The target is a cyanobacterial toxin of the RelE/ParE family, from a type II toxin-antitoxin system.

Target sequence: MNYELEIKAEALADLEGLTQVVRDRIATKINWLAENFEYITPQPLTGNLTFLYKLRVGDYRVLYSFSTEKKIITVHQIGHRRDIYRA

Starting minibinder sequence: MEEAGEALRRVSEALIEELRRRGLSKKPLAFLSIELRDIAALVREGLVETALRNLREDVEEIRSQFPPEEAEEMERLDAAVRREMKRLAGLQ

Here is the predicted structure of the unmutated complex.
């Protein structure tokens, strides 16, 4: 069973600030993540105590959480690797 | 770098198909397919250093996610892609 995607408003706004080429690359990999999540070991965000995980897309990072019970992946933030660590 | 990226994509697909024929399971094949497609796209856009960094990170993920037998084959494929990328970038 594939995971459902929920994309928070902040992440949607992040996507709108990117070029179409970068947006397409990120969208492709987010969909891949949802379709293949049972084969993936989620990578936790280094150095924090929240239950956020990262997906790498070139020089960009997608910060997400997930529920195995509900089969949902929630995308919270998208940004360049240099920028994503700024709260 | 558009030609180099497209050449790399074709080499990657051929190498993945070889692993499929040798019986690598669905999980490693799915990982390689998406990651190497992203690598080729980076090269097509001229982002060679980013592509090399992503290949190194792929090796770390492979070692953490897959049992040694599968990881060894996947790492050999990644190494072949890395060599081809350096060859193509050196010709640019």
């Amino acid at each position: 069973m594939n995971y459902e995607l929920e994309i928070k408003a902040e992440a949607l706004a992040d996507l709108e600030g990117l070029t179409q080429v970068v947006r397409d690359r990120i969208a492709t990999k987010i969909n891949w993540l949802a379709e293949n999540f049972e084969y993936i070991t989620p990578q936790p965000l280094t150095g924090n105590l929240t239950f956020l995980y990262k997906l790498r897309v070139g020089d960009y990072r997608v910060l997400y959480s997930f529920s195995t019970e509900k089969k949902i992946i929630t995308v919270h933030q998208i940004g360049h690797r240099r920028d994503i660590y700024r709260a | 770098m558009e030609e180099a990226g497209e050449a790399l994509r074709r080499v990657s697909e051929a190498l993945i198909e070889e692993l499929r024929r040798r019986g690598l399971s669905k999980k490693p094949l799915a990982f390689l397919s998406i990651e190497l497609r992203d690598i080729a796209a980076l090269v097509r856009e001229g982002l060679v250093e980013t592509a090399l960094r992503n290949l190194r990170e792929d090796v770390e993920e492979i070692r953490s996610q897959f049992p040694p037998e599968e990881a060894e084959e996947m790492e050999r494929l990644d190494a072949a892609v890395r060599r081809e990328m350096k060859r193509l970038a050196g010709l640019q």

All structures and binding effects here are model predictions, and experiments might show something different.

## Variant 1: position 30

Replacing A with V at position 30, in the binder's second helix, raised predicted affinity sharply. Alanine had only grazed the target's W32 and N36, whereas valine packed against both and reached Y39. Its extra methyl groups probably filled spare room beside these largely aromatic residues. This variant became the parent.

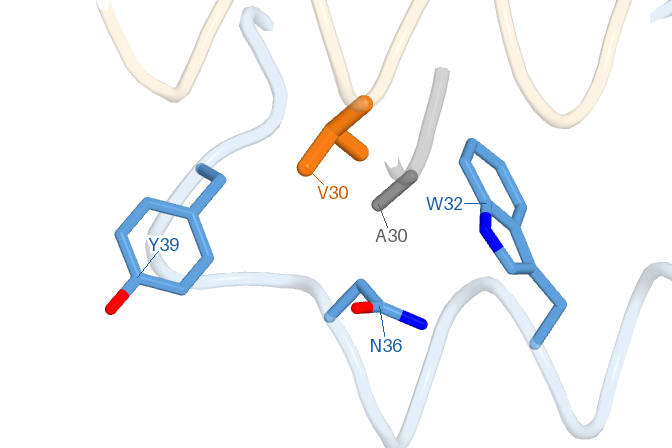
A to V at position 30 beside target W32, N36 and Y39, with the old side chain in gray, the new one in orange and target residues in blue. The close-ups each come from a single predicted structure, whose polar contacts are dashed; a bond that most other predictions lack is treated as absent in the text.

## Variant 2: position 35

With E to Y at position 35, also in helix 2, computed binding went far down. Glutamate had formed salt bridges with the target's K29 and R56. Tyrosine lay against both and against W32, but in this parent the added packing apparently did not make up for the lost charge pairing.

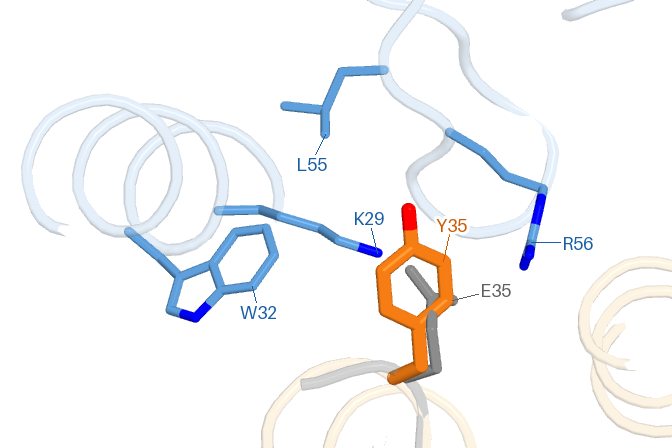
E to Y at position 35, with target K29, W32, L55 and R56.

## Variant 3: position 53

R to F at position 53, in helix 3, had a strongly negative predicted effect. Arginine had paired with the target's D59 and rested against R81 despite their like charges. The variant could not be placed reliably on the target, plausibly because phenylalanine offers the aspartate no charged partner.

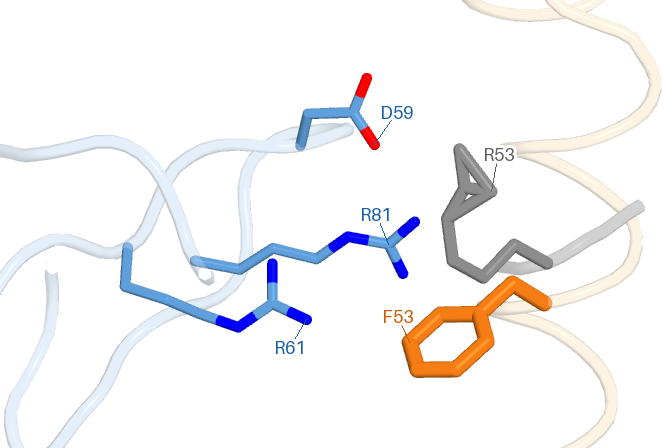
R to F at position 53, with target D59, R61 and R81.

## Variant 4: position 47

Predicted affinity fell steeply with L to Q at position 47, in the loop between helices 2 and 3. Leucine had only brushed the target's R25, yet glutamine left the binding arrangement uncertain. So slight a contact does not explain the loss.

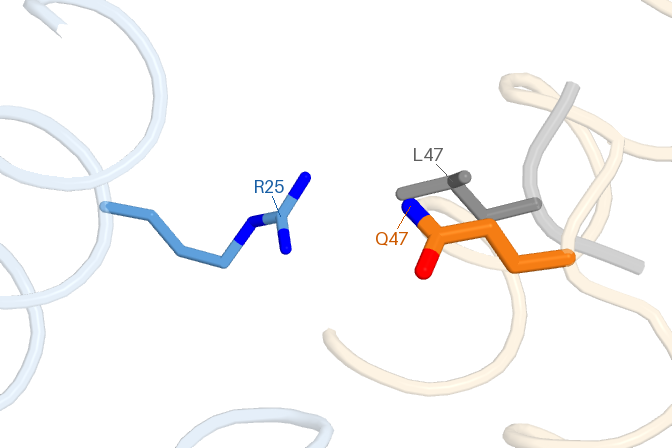
L to Q at position 47, near target R25.

## Variant 5: position 34

I to V at position 34, in helix 2, sent computed binding sharply down. Isoleucine had rested against the target's K29 and W32. Valine is only one carbon smaller and keeps the branch next to the backbone, but no dependable complex emerged, so the cause remained unclear.

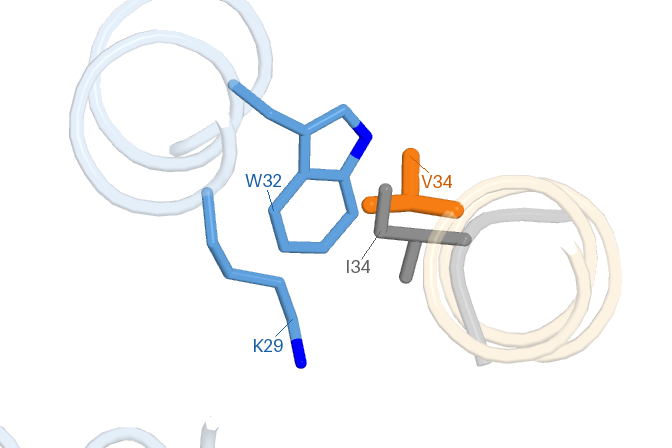
I to V at position 34, with target K29 and W32.

## Variant 6: position 26

The predicted effect of K to H at position 26, near the start of helix 2, was strongly negative. Lysine had lain against the target's Y39, and with histidine the binder's placement became doubtful. A long, flexible, cationic side chain may suit that aromatic ring better than a short, mostly neutral one.

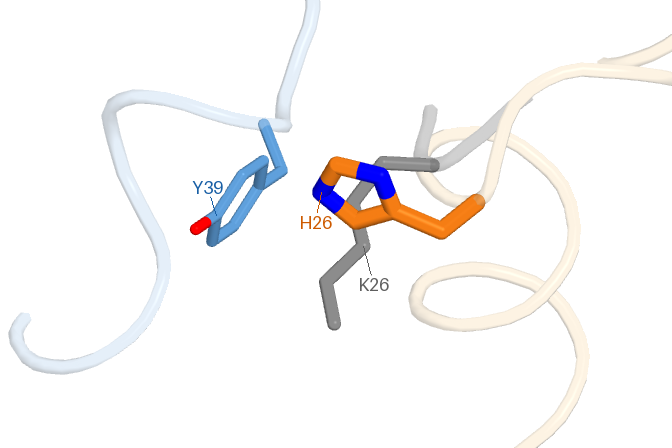
K to H at position 26, beside target Y39.

## Variant 7: position 61

E to L at position 61, in helix 3, left predicted affinity about the same. Leucine gave up the salt bridge to the target's R56 and packed against Q43 instead. The binder's E57 also lost its bridge to target R61, while binder K27 gained a hydrogen bond to target T41 and binder N54 settled against R56. Gains and losses seemed to cancel, and the parent was kept.

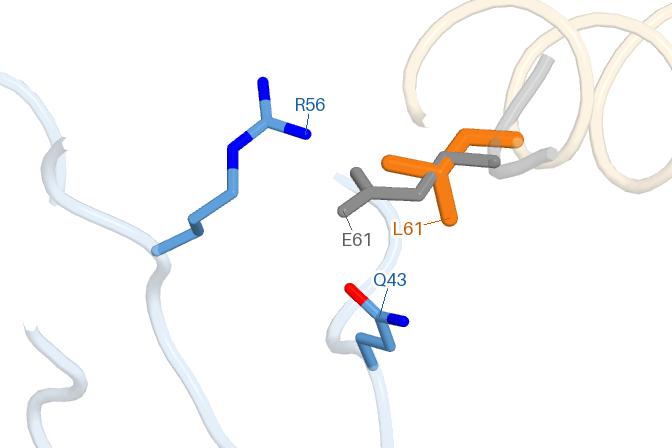
E to L at position 61, with target Q43 and R56.

## Variant 8: position 57

Computed binding dropped a long way with E to D at position 57, in helix 3. Glutamate had lain along the target's R56 and formed salt bridges with both R56 and R61. Aspartate kept the charge but gave no trustworthy complex, suggesting that reaching these arginines required the longer side chain.

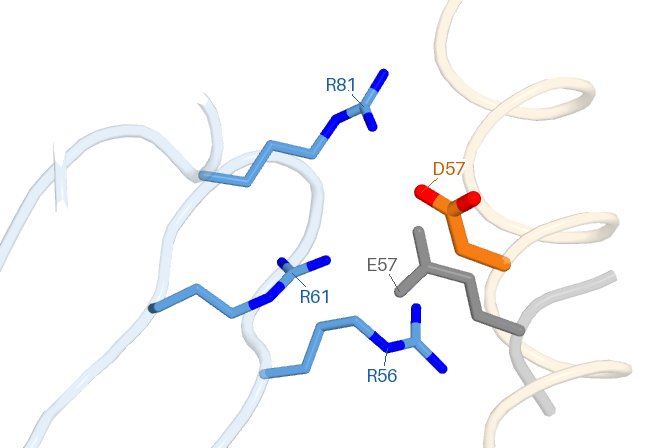
E to D at position 57, with target R56, R61 and R81.

## Variant 9: position 54

For N to G at position 54, in helix 3, predicted affinity fell heavily. Asparagine had hydrogen-bonded to the target's R56 and to the backbone of G58, against which it also packed. Glycine held no lasting contact, the binder shifted, and its T50 stopped packing on target D59. The amide had probably helped fix the helix in place.

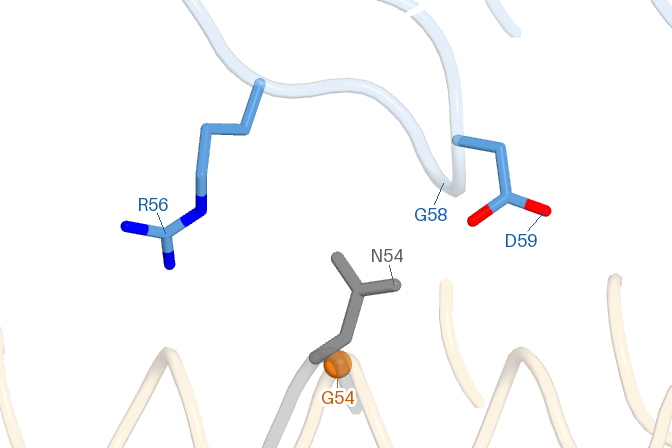
N to G at position 54, with target R56, G58 and D59.

## Variant 10: position 35

E to D at position 35 had a large negative predicted effect, and the binder's position on the target became uncertain. Aspartate is one methylene shorter and may have been unable to reproduce glutamate's salt bridges to the target's K29 and R56. Charge alone was evidently not enough.

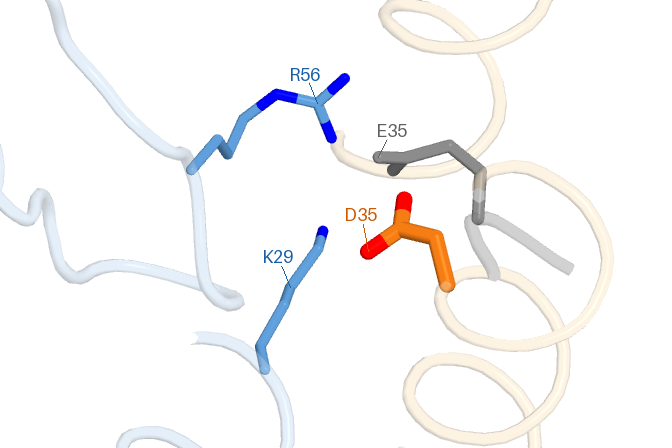
E to D at position 35, with the variant overlaid on the parent's pose beside target K29 and R56.

## Variant 11: position 65

Replacing Q with H at position 65, late in helix 3, lowered predicted affinity greatly. Glutamine had fitted against the target's T41 and Q43. The stiffer histidine ring may have suited this polar patch less well, though the modelled complex was too uncertain to show how.

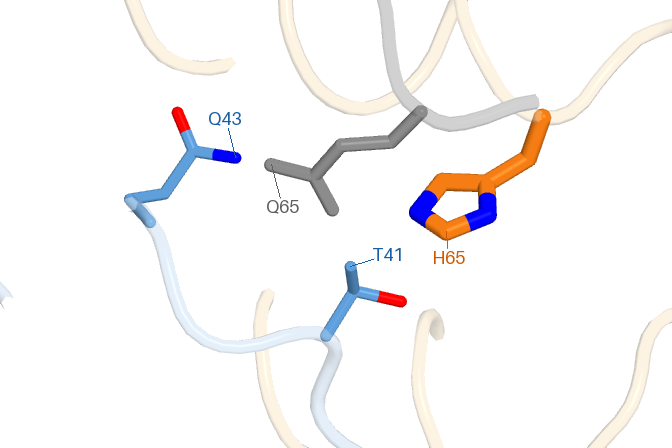
Q to H at position 65, with the variant overlaid on the parent's pose beside target T41 and Q43.

## Variant 12: position 42

L to I at position 42, in helix 2, brought computed binding far down. Leucine had packed on the target's G58, whereas isoleucine leaned on R25, and the binder's E61 lost its salt bridge to target R56. Moving the branch toward the backbone perhaps spoiled a close fit over the glycine.

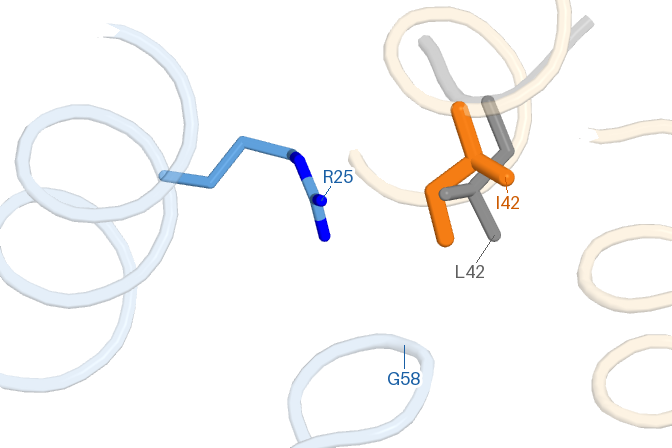
L to I at position 42, with target R25 and G58.

## Variant 13: position 30

Predicted affinity fell sharply with V to L at position 30. Valine had nestled against the target's W32, N36 and Y39, while leucine yielded no convincing arrangement. Together with the alanine comparison, this suggested a space of limited size, underfilled by alanine and crowded by leucine.

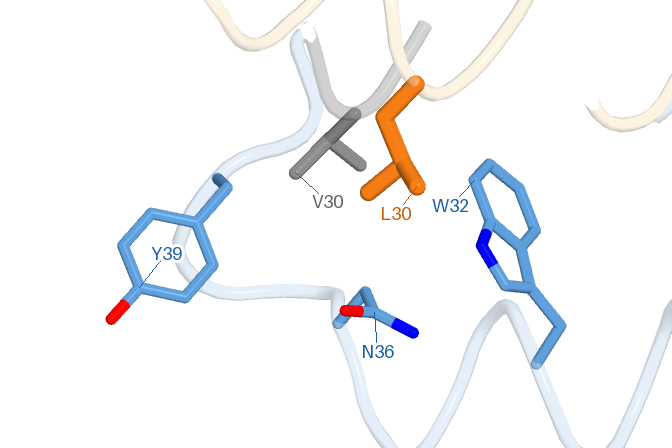
V to L at position 30, with target W32, N36 and Y39.

## Variant 14: position 50

T to M at position 50, in helix 3, was strongly negative in its predicted effect. Threonine had packed on the target's G58 and D59 and hydrogen-bonded to D59. Methionine retained only the G58 contact, and the binder moved, its N54 losing the hydrogen bond to the G58 backbone. A small hydroxyl-bearing residue seemed better suited to this target loop.

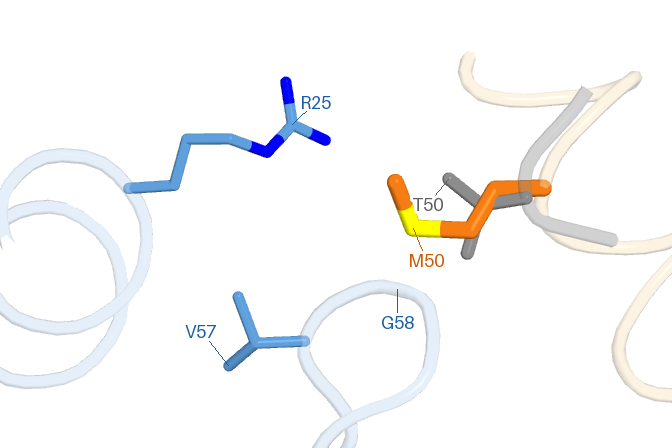
T to M at position 50, with the parent overlaid on the new pose beside target R25, V57 and G58.

## Variant 15: position 47

With L to M at position 47, computed binding went down steeply. A faint contact with the target's R25 gave way to an equally faint one with D59, which hardly accounts for the result. Since glutamine had also fared badly, leucine's shape may have supported the binder's own loop.

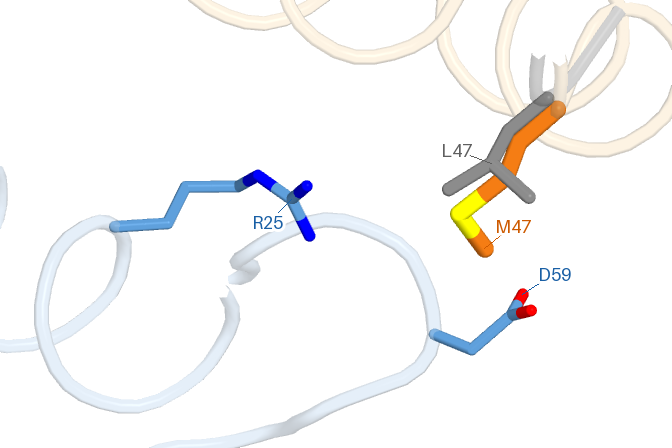
L to M at position 47, with target R25 and D59.

## Variant 16: position 61

E to Q at position 61 caused a large fall in predicted affinity. Glutamine lost the salt bridge to the target's R56 and only skimmed Q43, while the binder's E57 lost its packing on R56 and its bridge to target R61. Leucine had been tolerated without a charge, so the likely problem was losing the salt bridge without gaining firm packing at this position.

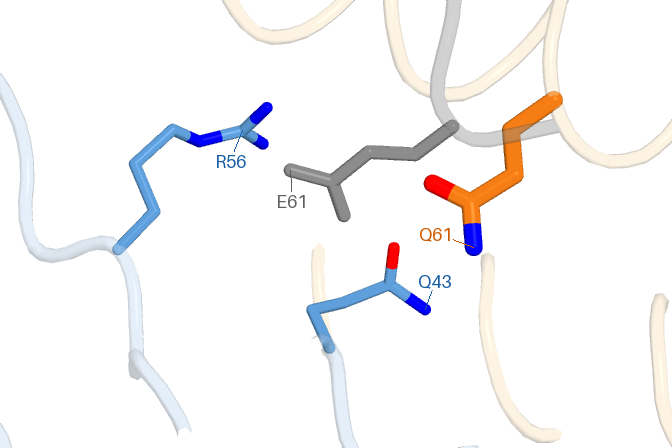
E to Q at position 61, with target Q43 and R56.

## Variant 17: position 34

Predicted affinity rose with I to G at position 34. Glycine barely met the target's K29 and W32, where isoleucine had packed, but contacts appeared elsewhere: the binder's K27 hydrogen-bonded to target T41, and its A41 and L42 packed on target R25. Removing the side chain may have let helix 2 seat better, something the still-branched valine might not allow. This variant became the parent.

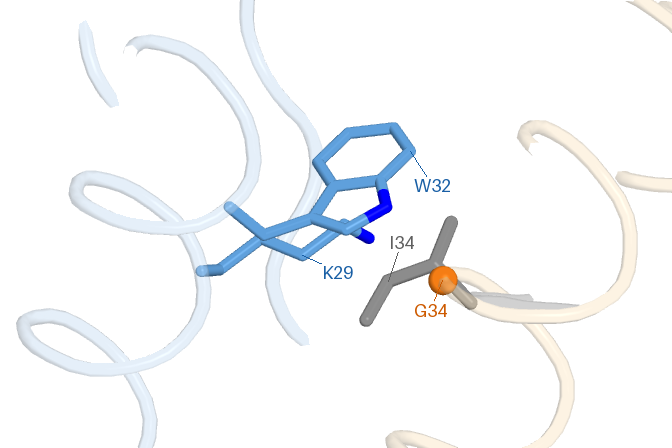
I to G at position 34, with target K29 and W32.

## Variant 18: position 35

On the parent carrying V30 and G34, E to Q at position 35 lowered computed binding. A hydrogen bond to the target's K29 replaced the salt bridges to K29 and R56, and the binder's G34 gained a backbone hydrogen bond to K29. Glutamine matches glutamate in length, so the missing charge was the probable cost.

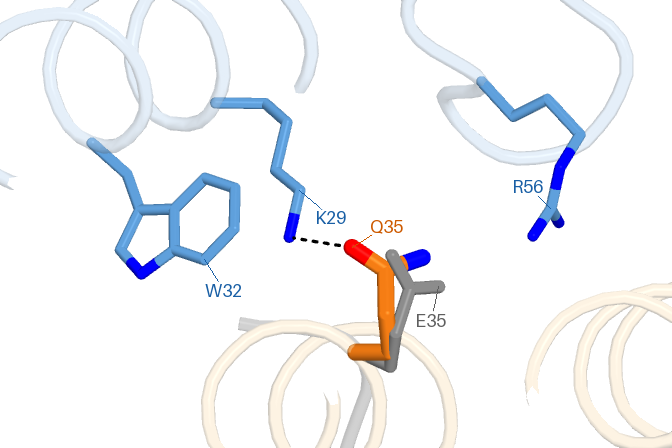
E to Q at position 35, with target K29, W32 and R56.

## Variant 19: position 35

E to Y at position 35, now beside G34, left predicted affinity essentially unchanged. Tyrosine again traded the salt bridges for packing on the target's K29, W32 and R56, and this time the backbone of binder G34 hydrogen-bonded to K29. The same replacement had been very costly beside I34, so glycine may have made room for a better fit of the ring. The parent was kept.

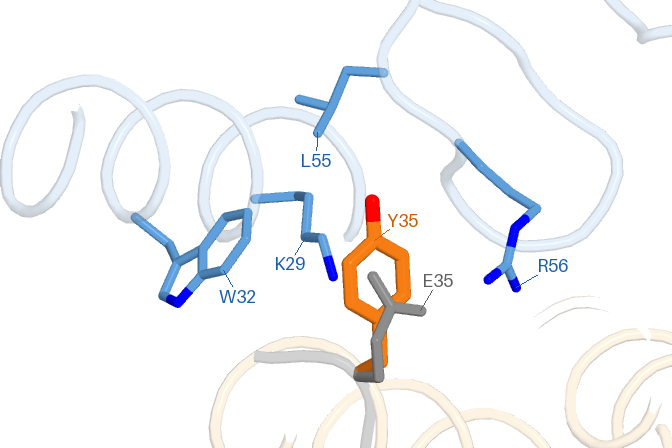
E to Y at position 35 in the G34 parent, with target K29, W32, L55 and R56.

## What the predictions favored

The best design was variant 17, which combined A to V at position 30 with I to G at position 34. Its predicted affinity was far above that of the start, and its interface was modelled with confidence.

Final sequence: MEEAGEALRRVSEALIEELRRRGLSKKPLVFLSGELRDIAALVREGLVETALRNLREDVEEIRSQFPPEEAEEMERLDAAVRREMKRLAGLQ

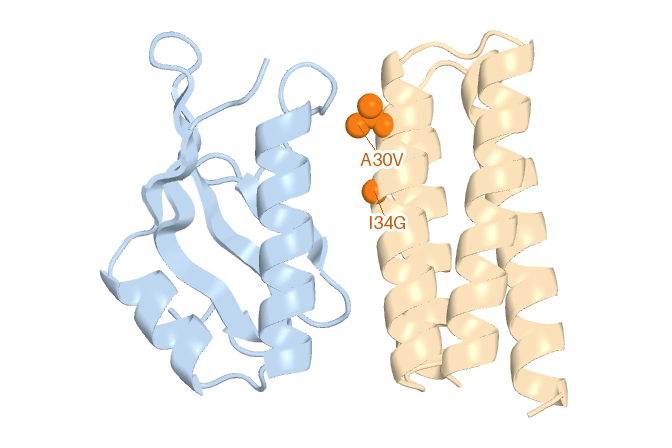
The final complex, with the target in pale blue, the binder in pale orange and the side chains that differ from the start as orange spheres.

Along binder helix 2, the predictions favored closely sized side chains: valine at 30 against the target's W32, N36, Y39 and I40, glycine at 34, lysine at 26 on Y39, and leucine at 42 over G58. Leucine was also preferred at loop position 47, for reasons the contacts did not reveal.

The target's basic residues were met by binder carboxylates: E35 paired with K29 and R56, E57 with R56 and R61, D38 with K29, E45 with R25, and both D58 and E61 with R56. Positions 38, 45 and 58 were never varied. Around the target's G58 and D59, the predictions favored the hydrogen bonds of binder T50 and N54 and the positive charge of R53. Glutamine was preferred to histidine at 65.

Replacements to avoid, by these predictions, included aspartate at 35 or 57, glutamine at 35 or 61, and bulkier residues at 30 or 50. Packing could stand in for a salt bridge with leucine at 61, or with tyrosine at 35 when glycine occupied 34, but neither raised predicted affinity.